Engineer: The target is DNA topoisomerase (ATP-hydrolyzing): MLAARLRELAFLNRELDITLTDDRDPASHRAVRFRFPGGPRDHIAEQSAPLHLEVFGFERECPEMEGTVEVALRWCDSREERVASYANSRPTLGGGTHELGFRDGLAVAINAYAREQGLLTPSDLDFTPTQLGAGLTAIVSVKLDRPEFEGALRDRPGDGPVRTCVAEAVRDHLTNWLRADPAQATAVLTQISATTHH

The starting nanobody, numbered sequentially, is: QVQLQESGGGLVQAGDSLRLSCTTSGSTFSIKAMGWFRQAPGEEREFGASINSGGSTDYADSVKGRFTISRDNAKNTVYLQMNSLKAEDTAVYYCAANNLLGLRNADFVDYWGQGTQVTVSS

Analyst: Every structure and outcome here is predicted by a model, with no binding measured.

Engineer: What do G102Y and F108R do in the binder's CDR3?

Analyst: They make a poorer predicted binder. Originally, G102 forms a backbone hydrogen bond with target L119, while F108 rests against target Y113, Q117, L119 and T186. Arginine may suit that partly nonpolar patch badly, but the model cannot place this design reliably, so its contacts are unknown.

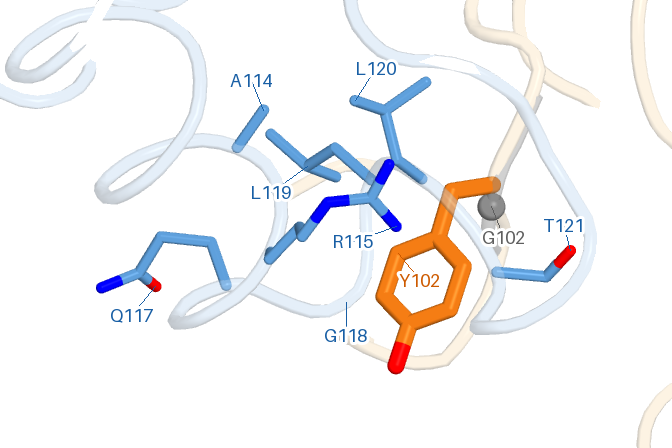
G102Y overlaid on the earlier pose near target G118 to T121, with the old side chain gray, the new orange and target residues blue. Each close-up shows one of several predicted models, with close polar atoms joined by dashes; the text follows the consensus of the predictions, so the two can differ.

Engineer: How about S56K in CDR2 with G102M?

Analyst: That design is less likely to bind than the start, by the model. S56 hydrogen-bonds to target S123 and D124, and lysine may be too long to replace it. With two edits and no dependable pose, the cause stays open.

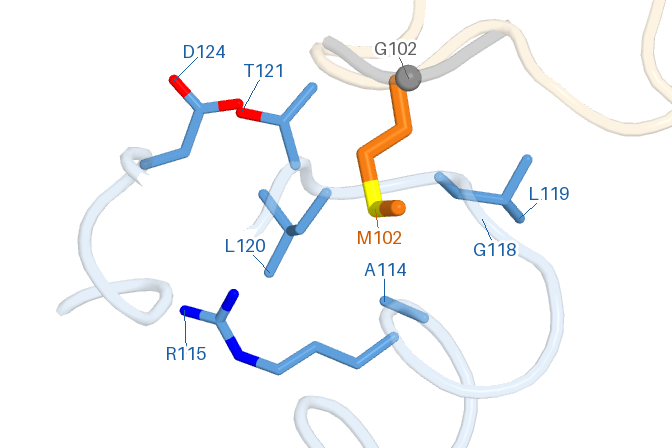
G102M overlaid on the earlier pose near target G118 to T121.

Engineer: And K32N in CDR1 with G102R?

Analyst: It is expected to be a weaker binder than the start. K32 donates a hydrogen bond to the backbone of target S193, which asparagine may not reach. Arginine could also crowd target L119, though the new arrangement is uncertain.

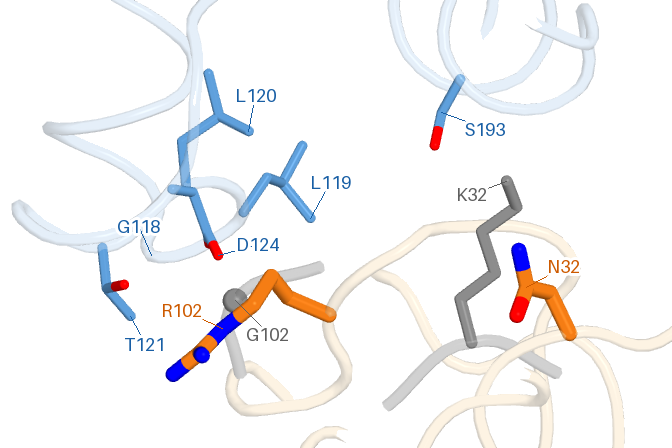
G102R and K32N with target G118 to T121 and S193.

Engineer: What about K32L with L100S in CDR3?

Analyst: This is a poorer predicted binder than the start, with no clear placement. Leucine's side chain cannot hydrogen-bond to target S193, and serine offers little of the greasy surface that L100 lays against target L119 and L189.

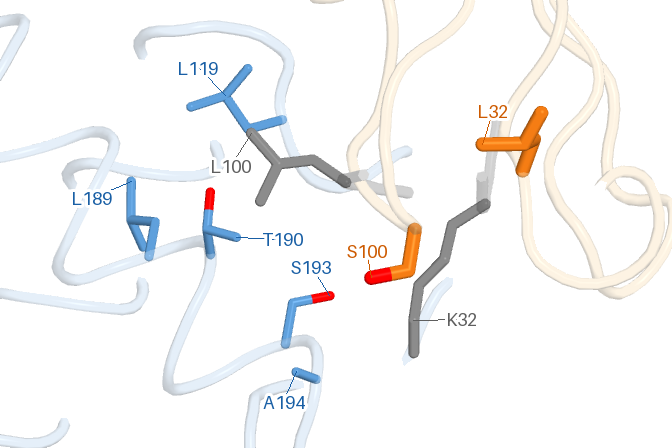
L100S and K32L overlaid on the earlier pose near target L119, L189 and S193.

Engineer: Suppose the edits are N52R in CDR2 and R104N in CDR3?

Analyst: By the model, binding is less likely than for the start. N52 hydrogen-bonds to target D124, whereas R104 only grazes target G118. Arginine could pair with aspartate, yet no convincing complex emerges, so fit may matter more than charge.

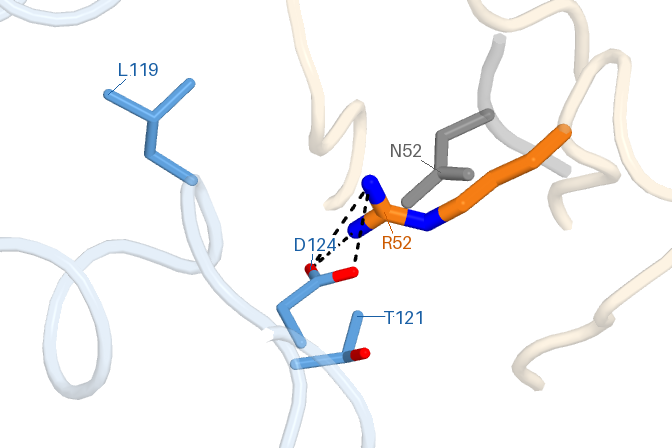
N52R with target L119, T121 and D124.

Engineer: How does L101I with G102K fare in CDR3?

Analyst: It is expected to bind more weakly than the start. Both original residues form backbone hydrogen bonds with target L119, and L101 also leans on target L120 and D124. Branching or added bulk might disturb this pairing, but the new contacts are unresolved.

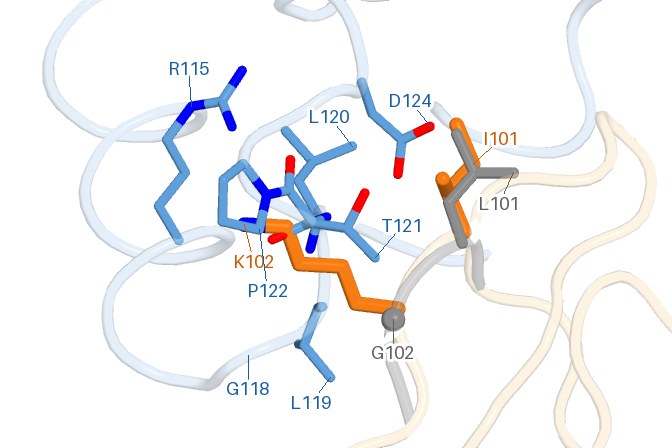
L101I and G102K overlaid on the earlier pose near target L119, L120 and D124.

Engineer: And S56L with L100V?

Analyst: The pair gives a poorer predicted binder than the start, without a trustworthy pose. Leucine lacks the hydroxyl that suits target S123 and D124, while valine may be too short to span target L119 and L189.

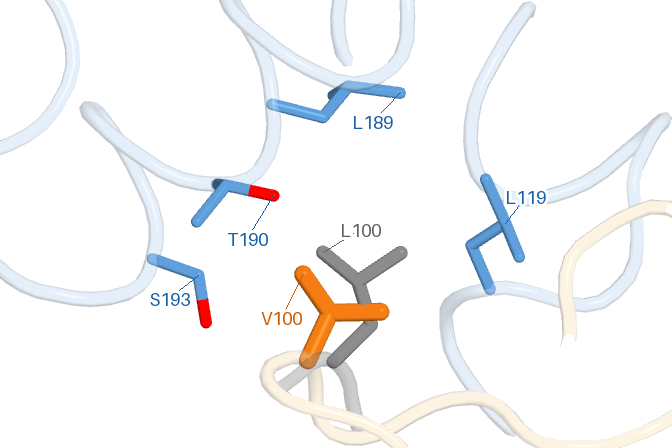
L100V overlaid on the earlier pose near target L119 and L189.

Engineer: What happens with L100K and R104Y?

Analyst: The model finds it less likely to bind than the start and leaves its placement doubtful. Lysine brings charge to a position facing target L119 and L189, a plausible cost, though tyrosine near target G118 may contribute.

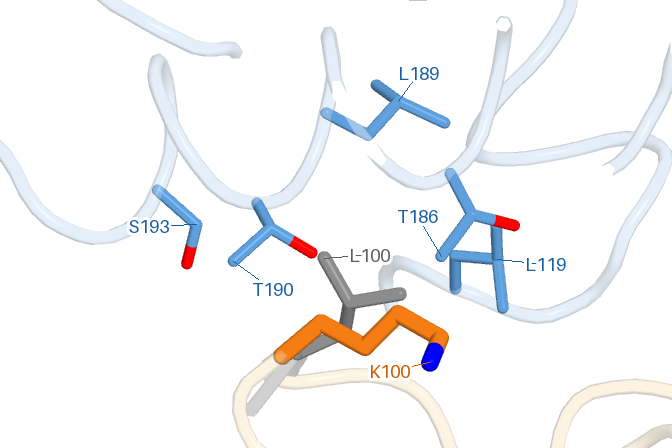
L100K overlaid on the earlier pose near target L119, T186 and L189.

Engineer: What if G102Y comes with F108Y?

Analyst: A weaker binder is expected, so the start remains the running best. Keeping a ring for the patch around target Y113 still yields no reliable pose. Tyrosine may fit poorly at binder position 102, or the added hydroxyl at 108 may interfere.

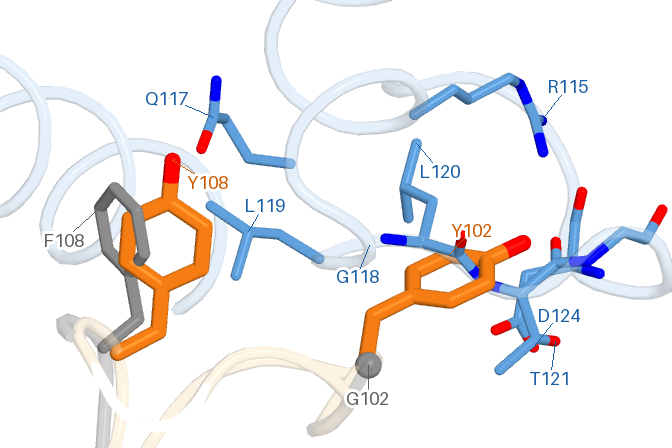
F108Y and G102Y overlaid on the earlier pose near target Q117 to T121.

Engineer: What does N99K do in CDR3?

Analyst: It gives a better predicted binder and becomes the running best. N99 only brushes target T190 and S193, whereas K99 settles against T190. The longer side chain probably bridges the gap to that helix.

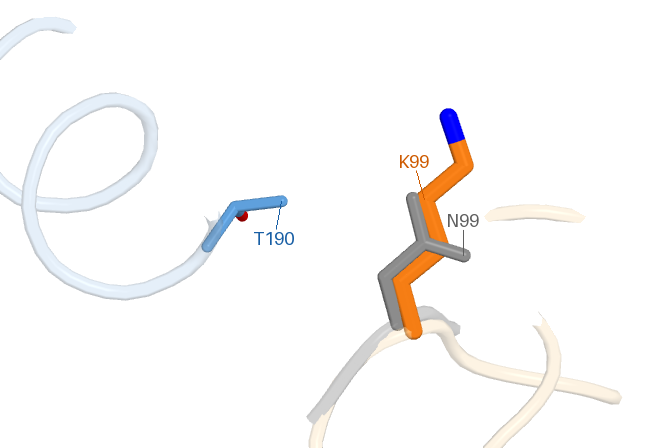
N99K with target T190.

Engineer: Keeping K99, what about L100I and D110P in CDR3?

Analyst: This design is expected to be a far stronger binder, and both edits carry forward. I100 touches target L119 and L189 as leucine did, and binder position 110 has no lasting contact before or after. Binder F108 regains contact with target Y113, while K32 loses its hydrogen bond to target S193. These contacts hardly explain so large a gain. Proline may stiffen the loop, but neither edit is isolated.

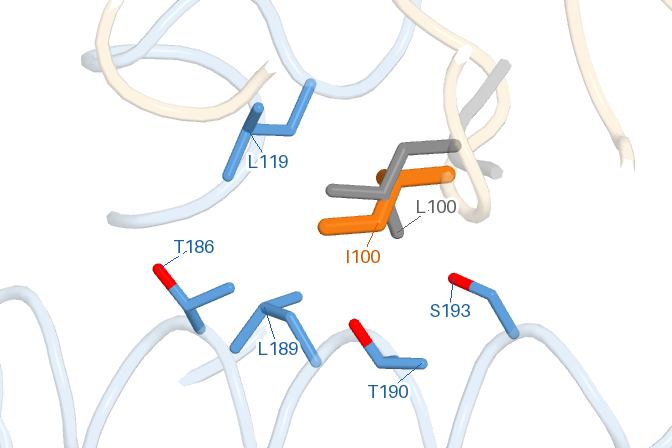
L100I with target L119, T186 and L189.

Engineer: How do G102H and N105E fare on that background?

Analyst: They make a far poorer predicted binder, with no settled pose. Binder N105 hydrogen-bonds to both backbone and side chain of target Q117, and glutamate lacks its donor group. Histidine might also disrupt the backbone bond to target L119.

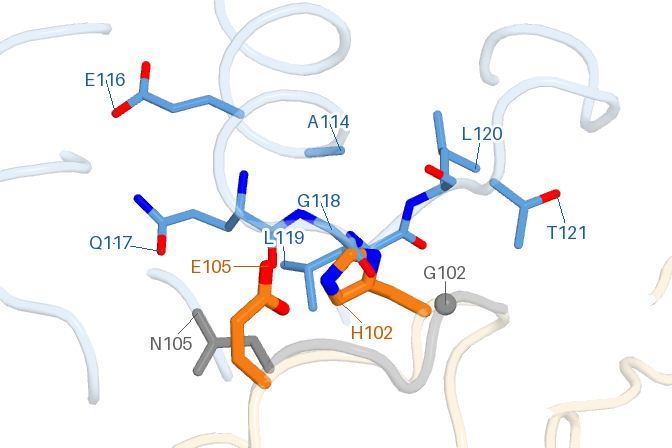
G102H and N105E overlaid on the earlier pose near target Q117 to L119.

Engineer: And G102N with L103V?

Analyst: It is more likely to bind, by the model, and becomes the running best. N102 keeps the backbone bond to target L119, adds hydrogen bonds to the backbones of G118 and L120, and nestles against L119 to T121. A compact amide seems suited to this exposed loop, although V103, which loses a faint touch on target G118, may contribute. Binder S56, D58 and I100 gain packing against target T121, P122 and T186, respectively, while L101 loses it with target D124.

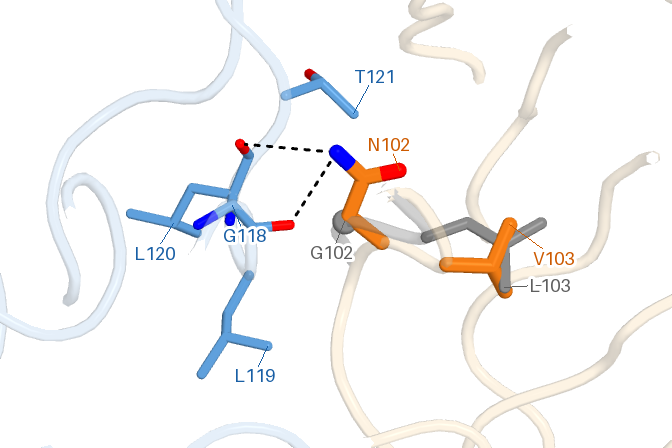
G102N and L103V with target G118 to T121.

Engineer: From there, what do R104K and F108N do?

Analyst: A much weaker binder is expected, and its pose is unclear. R104 only skims target G118, and lysine keeps the charge. Removing the ring that covers target Y113, Q117, L119 and T186 seems the likelier cause, though unproven.

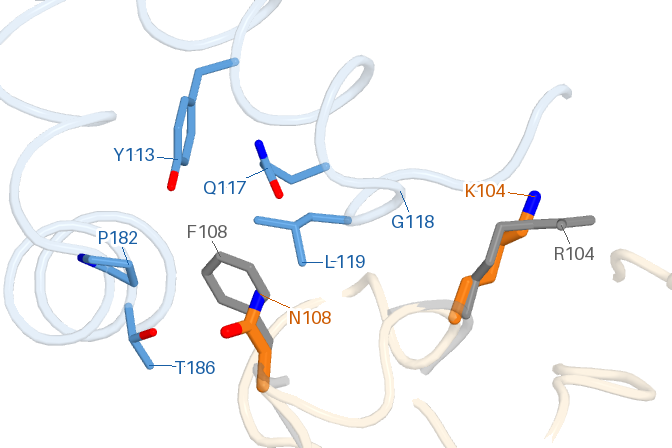
F108N and R104K overlaid on the earlier pose near target Y113, Q117, L119 and T186.

Engineer: What about L101F with N105H?

Analyst: By the model, it is far less likely to bind than the running best, and it cannot be placed securely. L101 now sits against target L120 and F127, while N105 holds target Q117. Either new ring could upset that fit.

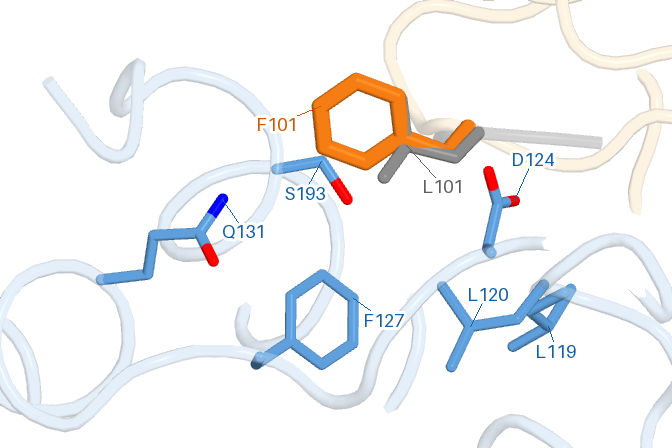
L101F overlaid on the earlier pose near target L120 and F127.

Engineer: And T57D in CDR2 with N102H?

Analyst: The result is a far poorer predicted binder, with uncertain contacts. Histidine may not reproduce asparagine's bonds to the backbone of target G118 and L120. T57 lightly touches target T121 to S123, so aspartate there might also be repelled by nearby target D124.

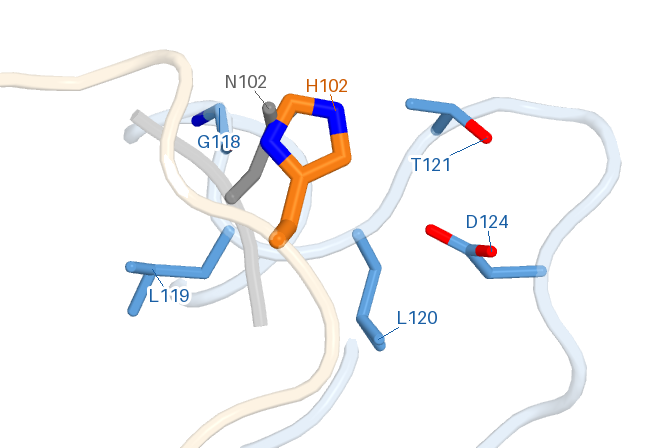
N102H with target G118 to T121.

Engineer: How does L101T with R104W do?

Analyst: It is expected to bind much more weakly than the running best. Threonine offers less nonpolar surface to target L120 and F127, and tryptophan adds bulk near target G118. No credible pose helps separate these effects.

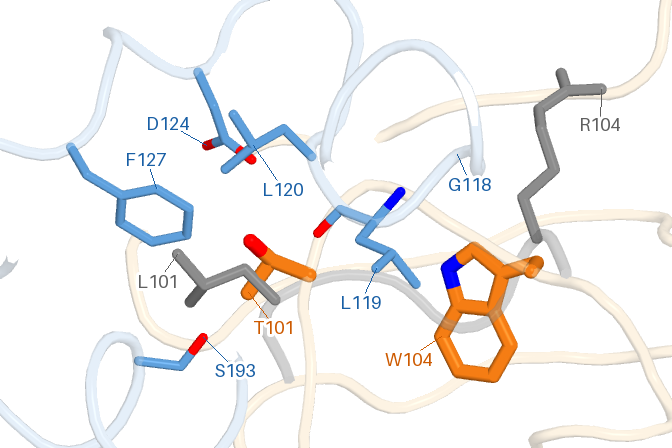
L101T and R104W overlaid on the earlier pose near target G118, L120 and F127.

Engineer: What about L101F alone?

Analyst: It is about as likely to bind, by the model, so the running best keeps leucine. F101 retains contact with target L120 and F127, adding packing against S193 and a backbone bond with L119. Meanwhile, binder K32 and I100 lose packing against target A194 and T186, respectively. This tolerance points to N105H as the liability in the earlier pairing.

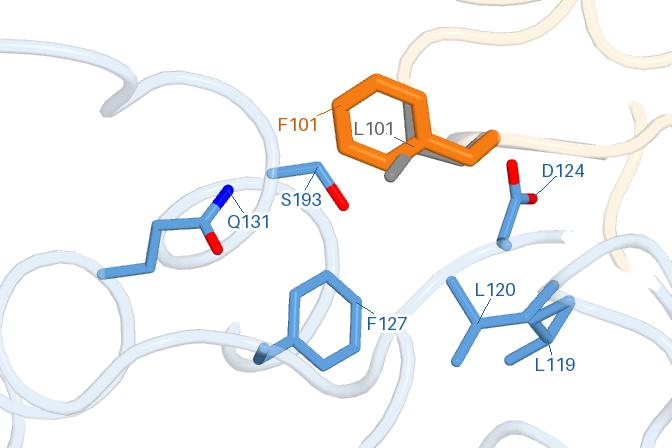
L101F with target L119, L120, F127 and S193.

Engineer: Which design is best overall?

Analyst: The one carrying N99K, L100I, G102N, L103V and D110P, a far better predicted binder than the start, with a confidently modelled interface: QVQLQESGGGLVQAGDSLRLSCTTSGSTFSIKAMGWFRQAPGEEREFGASINSGGSTDYADSVKGRFTISRDNAKNTVYLQMNSLKAEDTAVYYCAANKILNVRNADFVPYWGQGTQVTVSS

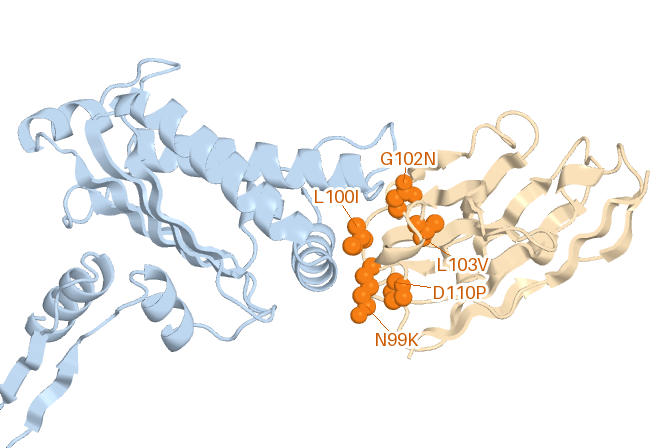
The final complex, with the target pale blue, the binder pale orange and side chains changed from the start as orange spheres.

Engineer: What does this target want from a binder?

Analyst: The predictions favor a CDR3 that hydrogen-bonds along the target's Q117 to L120 stretch and covers the nonpolar surface beside it. On the binder, that means asparagines at 102 and 105, isoleucine at 100, leucine or phenylalanine at 101, and phenylalanine at 108. Lysine at 99 adds reach to target T190, and proline at 110 may support the loop. In CDR2, small polar N52 and S56 suit target D124.

They disfavor designs with long or aromatic side chains at binder position 102, smaller or polar ones at 100, 101 or 108, or replacements for N105, although those warnings all rest on paired edits.